Side-chain variants of an antibody Fv against a Silvanigrellales macro domain protein

The site on this macro domain-containing protein from Silvanigrellales poses a mixed chemical problem. Leucine and aromatic side chains share the surface with a glutamate, threonines and asparagines, so a binder must cover nonpolar groups without stranding polar ones away from water.

Target: MLFQIVENIFDLYPEAVAHPVNSIGLSHDLLSKKIKRIWPDYYRDYARACLRKHLEPYRCYHYQINALFGTNHIMTMTIRNNWQEKLKQESMRETIQSFIQQCHEQKITTVAIPIIESVPQKWLESEIENEAKKYYHNTLNTVYLFNNC

Starting Fv: VH: EVQLLESGGGLVQPGGSLRLSCAASGFTFSSFNFSWVRQAPGKGLEWVSSINSNGSQIYYADSVKGRFTISRDNSKNTLYLQMNSLRAEDTAVYYCARFGQPLNPGERDRPVWGQGTTVTVSS VL: QAVLTQPASLSASPGASASLTCTLRSGISVGDKIIYWYQQKPGSPPQYLLRYYSDQIKQQGSGVPSRFSGSKDASANAGILLISGLQSEDEADYYCMIIHDDALVFGGGTKLTVL

Computed backbone of the complex, before any changes:
């Protein structure tokens, strides 16, 4: 599996984009503001799900985008129960398991994941590869990592 | 083997109609967006129209708006171009083209072109 | 003004290098675009050569010789296809393409002659 750091990911129309959030409060960080600007329908539906308490912590939810050229998938990753929670390695592992299951179900080959400050890059890459290997016909082969700014 | 095969070209009088077909094989047709691209004799490539995977987004070049209709039948793995009110300047080879996700490396998302089908609009 | 501009023709000697340019119009930055390149020989459909966004994000087409490479000249607002060690078989038409405003946009093509 290829892992690569990129700049200006939103100008490159990645097949899928991961959106790390907490379960109970709307995310208003720089990434979430950019996602809201680019995909307002996604953010509205994410916000509705969040406020209705439909987002379980440590899970991945798939959102389909019907774009001609561009991003077709947003992968909502509830990496924290609430915005104050310190990110825990086991919680992140559970989220990665759910994330890879969704990538497999949606036949995603490429995903852009924002760099999360408290998640060591080599640990994340190892967890993604190990989980992907559990699927017989895994389609995920490329992960682009990007800065939120 | 990933293949696109165009058909339906021919000789037609100005004001006439033709329907082009593009049969796809070797990949999951319903997962991809498609385009028609044409090339007039001795000229460059010109984009004609594009359609997304479920047909909900469709775009046309200004030169064909109102005269051409792109469509797809995912159950038959086939792309169509209905061409009405044909003009001499529509004379070209018409290519069916798959353009995968821009950032996706590897075989699944590489650009793929058909062999082309020739449309001649002449009195 | 055309979205993409290519010189109509270019000549170079066998063994030399050819630098084919694809200039974006004012208001569209080459830094924001993936530049696709195609080769077309008479009587054949276009064939995908490569695409280039940056040295980290690029893809060579299957079976395309490594003497074909992509780059960008930011000061000229242009994508570049470099063909080194020119061979007679490289004589062809070359098209650049970008995705812009949900459309495929092609350059006018460059006829490369290998003398």
């Amino acid at each position: 599996m290829l892992f690569q750091i990129v700049e200006n990911i939103f100008d490159l129309y990645p097949e899928a984009v991961a959106h790390p959030v907490n379960s109970i409060g709307l995310s208003h960080d720089l990434l979430s503001k950019k996602i809201k600007r680019i995909w307002p329908d996604y953010y509205r539906d994410y916000a509705r799900a969040c406020l209705r308490k439909h987002l379980e912590p440590y899970r991945c939810y798939h959102y389909q985008i019907n774009a001609l050229f561009g991003t077709n998938h947003i992968m909502t990753m509830t990496i924290r129960n609430n915005w104050q929670e310190k990110l825990k390695q086991e919680s992140m592992r559970e989220t990665i398991q759910s994330f890879i299951q969704q990538c497999h179900e949606q036949k995603i080959t490429t995903v852009a994941i924002p760099i999360i400050e408290s998640v060591p890059q080599k640990w994340l890459e190892s967890e993604i590869e190990n989980e992907a290997k559990k699927y017989y016909h895994n389609t995920l082969n490329t992960v682009y990592l990007f800065n939120n700014c | 083997e990933v293949q696109l095969l165009e058909s339906g070209g021919g000789l037609v009088q100005p004001g006439g109609s033709l329907r082009l077909s593009c049969a796809a094989s070797g990949f999951t047709f319903s997962s991809f967006n498609f385009s028609w691209v044409r090339q007039a004799p001795g000229k460059g490539l010109e984009w004609v129209s594009s359609i997304n995977s479920n047909g909900s987004q469709i775009y046309y070049a200004d030169s064909v708006k109102g005269r051409f209709t792109i469509s797809r039948d995912n159950s038959k793995n086939t792309l169509y171009l209905q061409m009405n009110s044909l003009r001499a300047e529509d004379t070209a080879v018409y290519y069916c083209a798959r353009f995968g996700q821009p950032l996706n490396p590897g075989e699944r998302d590489r650009p793929v072109w058909g062999q082309g089908t020739t449309v001649t609009v002449s009195s | 003004q055309a979205v993409l501009t290519q010189p109509a023709s270019l000549s170079a000697s066998p063994g030399a290098s050819a630098s084919l340019t694809c200039t974006l119009r004012s208001g569209i930055s080459v830094g924001d675009k993936i530049i696709y390149w195609y080769q077309q020989k008479p009587g054949s459909p276009p064939q995908y050569l490569l695409r280039y966004y940056s040295d980290q994000i690029k893809q060579q087409g299957s079976g395309v010789p490594s003497r074909f490479s992509g780059s960008k000249d930011a000061s000229a607002n242009a994508g570049i296809l470099l063909i080194s060690g020119l061979q007679s078989e490289d004589e062809a038409d070359y098209y650049c393409m970008i995705i812009h405003d949900d459309a495929l946009v092609f350059g006018g093509g460059t006829k490369l002659t290998v003398l």

All structures and effects on binding are computed, each outcome reflecting how a predictive model rates the interface rather than a measurement. Numbering is sequential along each chain, and binder residues are marked heavy or light. Each candidate is made from the best design so far, called the reference, and compared with it.

1. Consider heavy N33->Q with heavy N104->D. Relative to the reference, predicted affinity is lowered, and neither mutation is kept. In CDR-H1, Q33 still rests against target L68 but loses the hydrogen bond to its backbone. In CDR-H3, N104 hydrogen-bonds to target E15, T109 and T110, whereas D104 keeps only the T109 bond and brings a negative charge near E15. Repulsion and lost bonds are both plausible costs, though the two mutations cannot be separated.

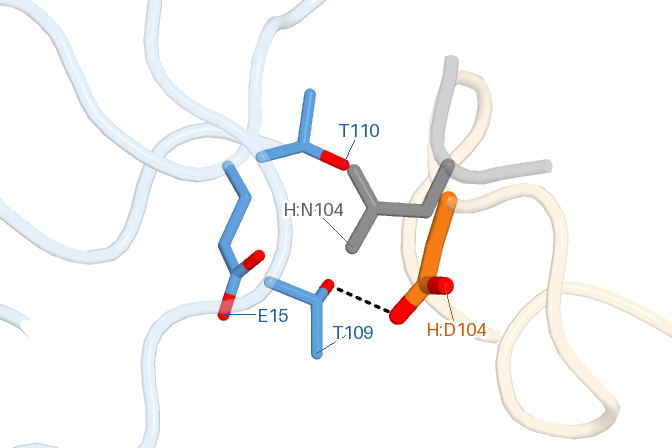
Heavy N104->D with target E15, T109 and T110, showing the old side chain in gray, the new one in orange and target residues in blue. Each close-up shows one of several predicted models, with close polar atoms joined by dashes; the text goes by what most predictions agree on, which may be fewer bonds.

2. Heavy S53->K with heavy F99->M is annotated as affinity-enhancing in the prediction, and both enter the reference. In CDR-H2, S53 has no stable target contact, and the longer K53 only grazes target N72. Position 99 in CDR-H3 has no stable contact with either side chain, while heavy N54 loses its hydrogen bond to target N66. These contacts do not explain the gain, and neither mutation can be credited alone.

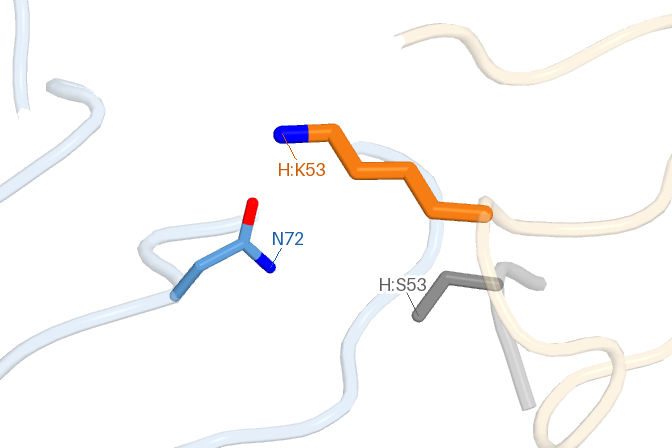
Heavy S53->K with target N72.

3. For heavy R108->D, predicted binding is lower, so arginine stays. This CDR-H3 residue brushes target T109, whereas the aspartate makes no lasting contact, and heavy Q101 ceases to pack against target E15. Reversing the charge may be unfavorable in a loop that lies against a glutamate.

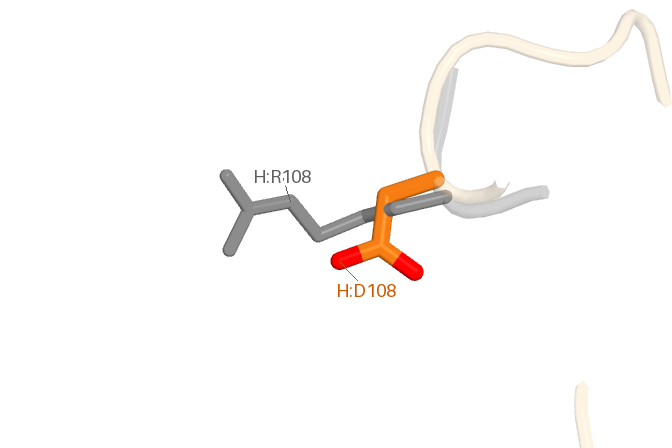
Heavy R108->D, with the old binder laid onto the new pose and no target residue close enough to draw.

4. Against the target, the heavy P105->L form is predicted to perform better than the reference and replaces it. The CDR-H3 proline packs against target T142, while leucine lightly touches target L2, T142 and Y144. Its longer nonpolar reach, or a backbone freed from the proline ring, may outweigh the loss of the hydrogen bond between heavy N104 and target E15.

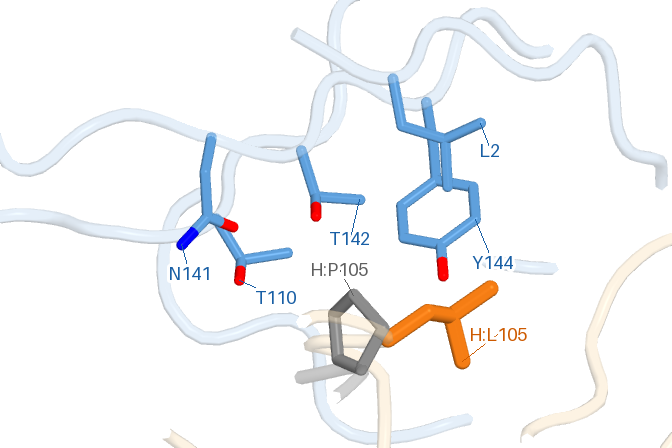
Heavy P105->L with target L2, T110, N141, T142 and Y144.

5. Consider light I99->F. Computed affinity is lowered, and the reference stands. Both side chains pack against target F69 from CDR-L3, so the contacts alone give no explanation. The larger, flat ring may fit this space less well than isoleucine.

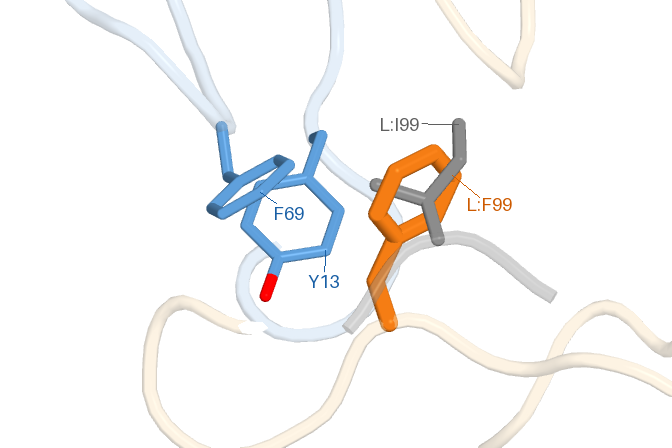
Light I99->F with target Y13 and F69.

6. The computed annotation for heavy L105->V is affinity-reducing, so leucine remains. Valine still skims target L2 and Y144 but no longer reaches T142, and heavy N52 loses its packing against target L68. A shorter side chain that branches next to the backbone may span this surface poorly.

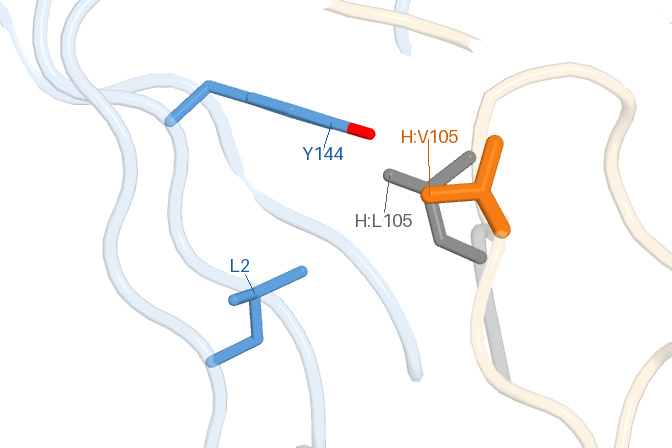
Heavy L105->V with target L2 and Y144.

7. For heavy R108->K with light Y53->R, predicted binding is about steady, and neither is adopted. Heavy K108 gives up arginine's faint contact with target T109, while heavy N104 regains its bond to target E15. In CDR-L2, R53 lies against target L12 as tyrosine does, perhaps through its aliphatic stem. Both mutations may be tolerated, or their effects may cancel.

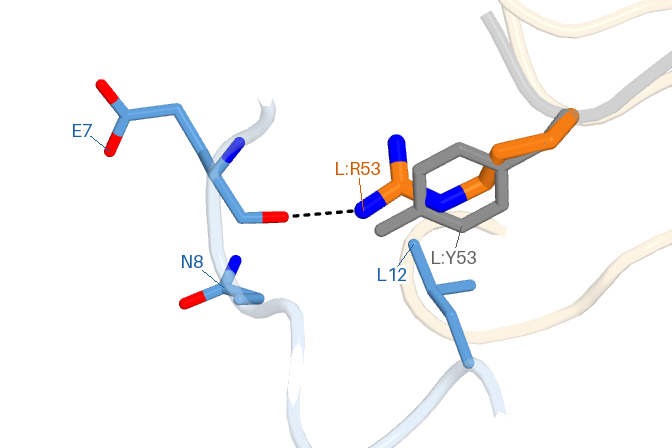
Light Y53->R with target E7, N8 and L12.

8. The heavy Y59->H form is expected to perform on a par with the reference, which keeps tyrosine. Either ring packs against target L68 from CDR-H2, suggesting that the smaller histidine supplies enough flat surface for this contact.

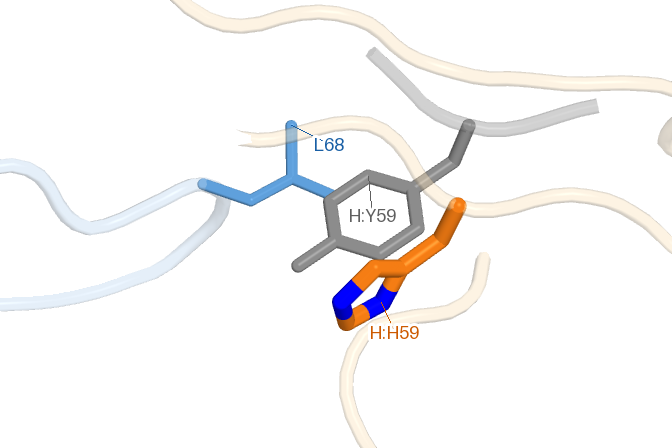
Heavy Y59->H with target L68.

9. Consider light D102->N. Modelled affinity is raised, and the mutation is carried forward. The CDR-L3 aspartate only grazes target F69, whereas asparagine packs against it. A neutral amide is probably easier to withdraw from water beside a phenyl ring than a carboxylate is. Elsewhere, the heavy L105 backbone gains a hydrogen bond to target T142, and the light Q56 backbone loses one to target Q4.

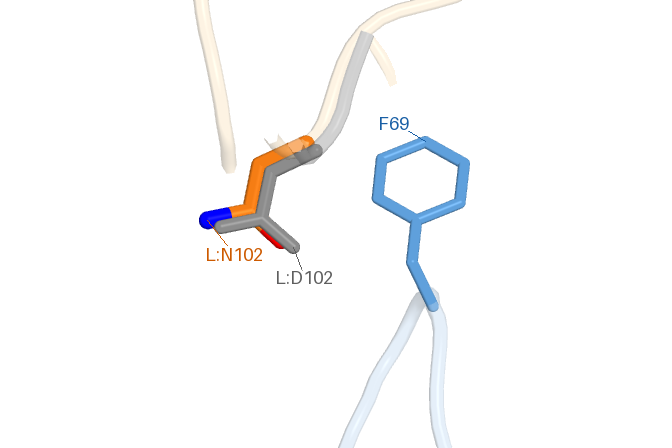
Light D102->N with target F69.

10. Heavy Q101->N is predicted to be affinity-enhancing and joins the reference. Shorter by one methylene, the CDR-H3 asparagine keeps the packing against target E15 and adds a hydrogen bond to the backbone of target Y13. Heavy N104 recovers its bond and packing with E15, and heavy N52 bonds to the backbone of target N66. These additions appear to outweigh contacts lost between heavy N104 and target N141, and between heavy L105 and target T142 and Y144.

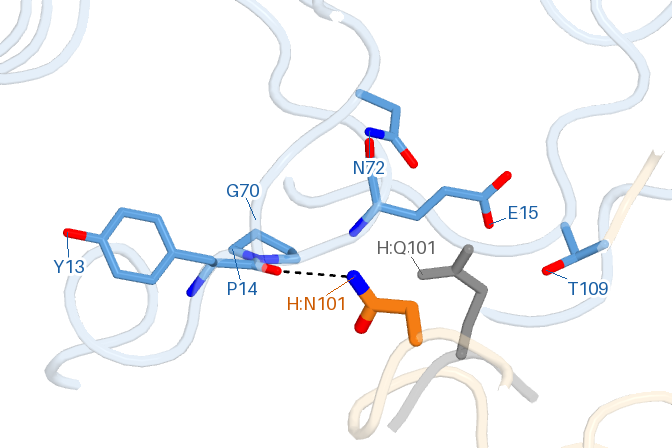
Heavy Q101->N with target Y13, P14, E15, G70, N72 and T109.

11. For light I99->L, predicted binding is much lower, and isoleucine is retained. Leucine still meets target F69, but heavy Q57 loses its packing against target A67 and L68 and its bond to the L68 backbone. Light D32 also sits near the like-charged target D11. Since phenylalanine fares worse too, isoleucine's particular shape may help seat the wider interface.

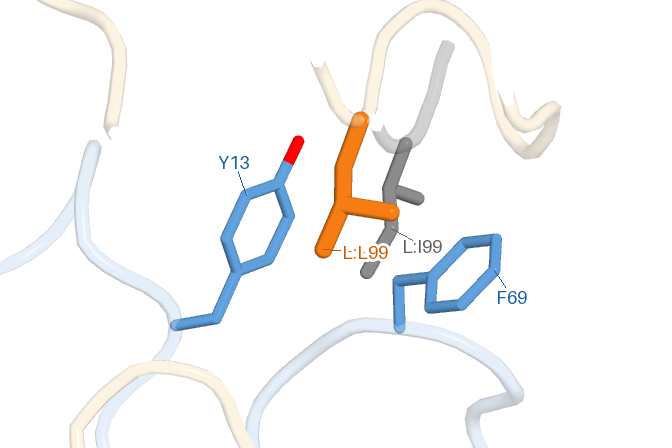
Light I99->L with target Y13 and F69.

12. The candidate carrying heavy N101->S and light D32->N is predicted to perform worse than the reference and is set aside. Serine loses the hydrogen bond to the target Y13 backbone and only brushes Y13 and E15. In CDR-L1, position 32 trades a faint contact with target L12 for packing against target D11, while heavy Q57 releases target L68. Serine may be too short, although its effect is not isolated.

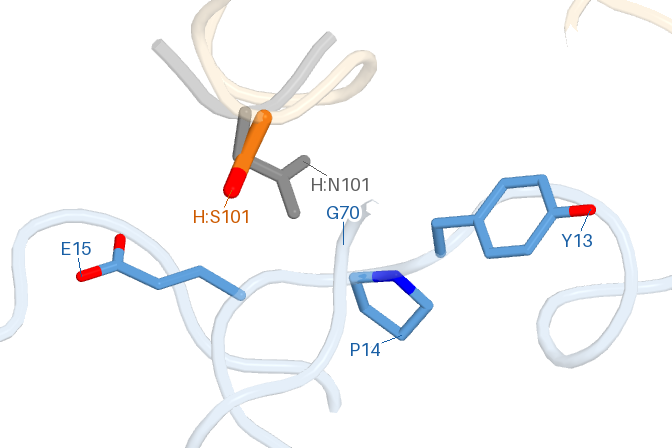
Heavy N101->S with target Y13, P14, E15 and G70.

13. Consider heavy N104->T. Predicted affinity is sharply lowered, so asparagine stays. Threonine keeps the hydrogen bonds to target T109 and T110 and packs against T109 and N141, but it neither bonds to nor packs against target E15. Heavy N52, N54 and Q57 also lose hydrogen bonds to the target loop bearing N66 and L68. The amide seems better able to bridge the glutamate and threonines, and a new salt bridge from heavy K53 to E15 does not make up the difference.

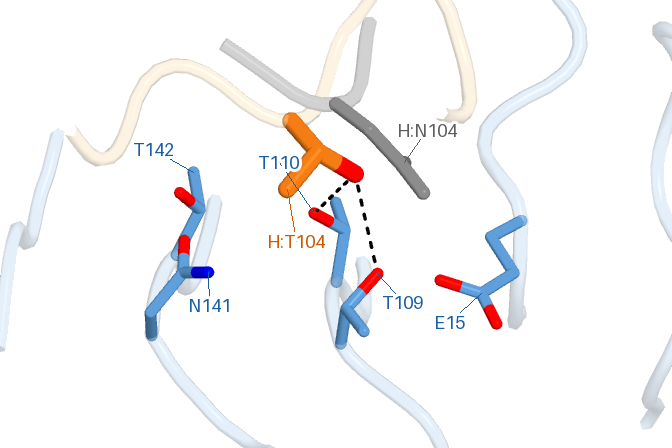
Heavy N104->T with target E15, T109, T110, N141 and T142.

14. The computed annotation for heavy D109->N is strongly affinity-reducing, and the reference is unchanged. The CDR-H3 aspartate makes only glancing contact with target T109, and asparagine has no stable contact, a small difference that hardly explains so large a drop. Heavy N52 and Q57 lose their bonds to the backbone of target N66 and L68, so the carboxylate may act indirectly by supporting the binder's loop arrangement.

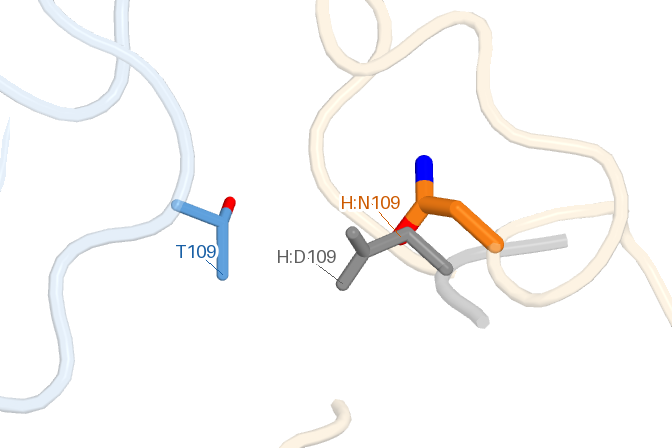
Heavy D109->N with target T109.

The best design is candidate 10, which carries heavy S53->K, F99->M, Q101->N and P105->L together with light D102->N. It is predicted to bind far better than the start, and its interface is modelled with confidence.

Final Fv: VH: EVQLLESGGGLVQPGGSLRLSCAASGFTFSSFNFSWVRQAPGKGLEWVSSINKNGSQIYYADSVKGRFTISRDNSKNTLYLQMNSLRAEDTAVYYCARMGNPLNLGERDRPVWGQGTTVTVSS VL: QAVLTQPASLSASPGASASLTCTLRSGISVGDKIIYWYQQKPGSPPQYLLRYYSDQIKQQGSGVPSRFSGSKDASANAGILLISGLQSEDEADYYCMIIHDNALVFGGGTKLTVL

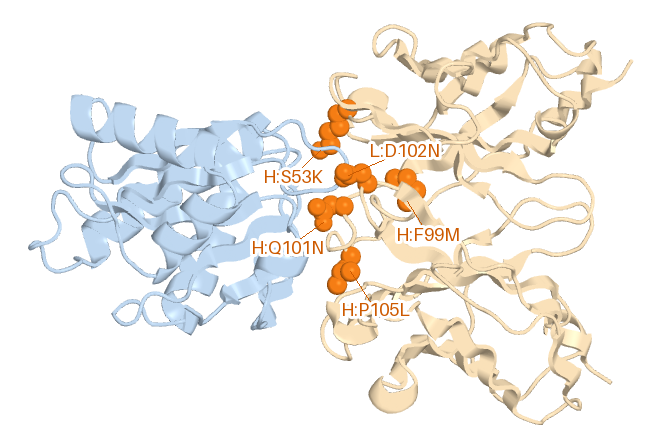
The final complex, with the target in pale blue, the binder in pale orange and side chains that differ from the start as orange spheres.

The predictions favor a binder that covers the target's nonpolar patches with closely fitting side chains. Heavy S50, N52, Q57 and Y59 surround target L68, while heavy Y59 and light I99, N102 and L104 meet target F69. Heavy L103 lies against target I9, L12, P14 and Y144, and light Y53 and I57 cover target L12 and V6, respectively. Among the residues tried, isoleucine is preferred at light 99, leucine at heavy 105 and a neutral amide at light 102, while heavy 59 accepts tyrosine or histidine.

For the polar groups, the predictions favor asparagine: at heavy 101 for the target Y13 backbone, and at heavy 104 for target E15, T109 and T110. Heavy N33, N52, N54 and Q57 add hydrogen bonds to the target's N66 and L68 loop. The mutations to avoid are phenylalanine or leucine at light 99, threonine and probably aspartate at heavy 104, valine at heavy 105, aspartate at heavy 108 and asparagine at heavy 109. Even conservative replacements, including one at a position with little direct contact, can carry a large predicted cost.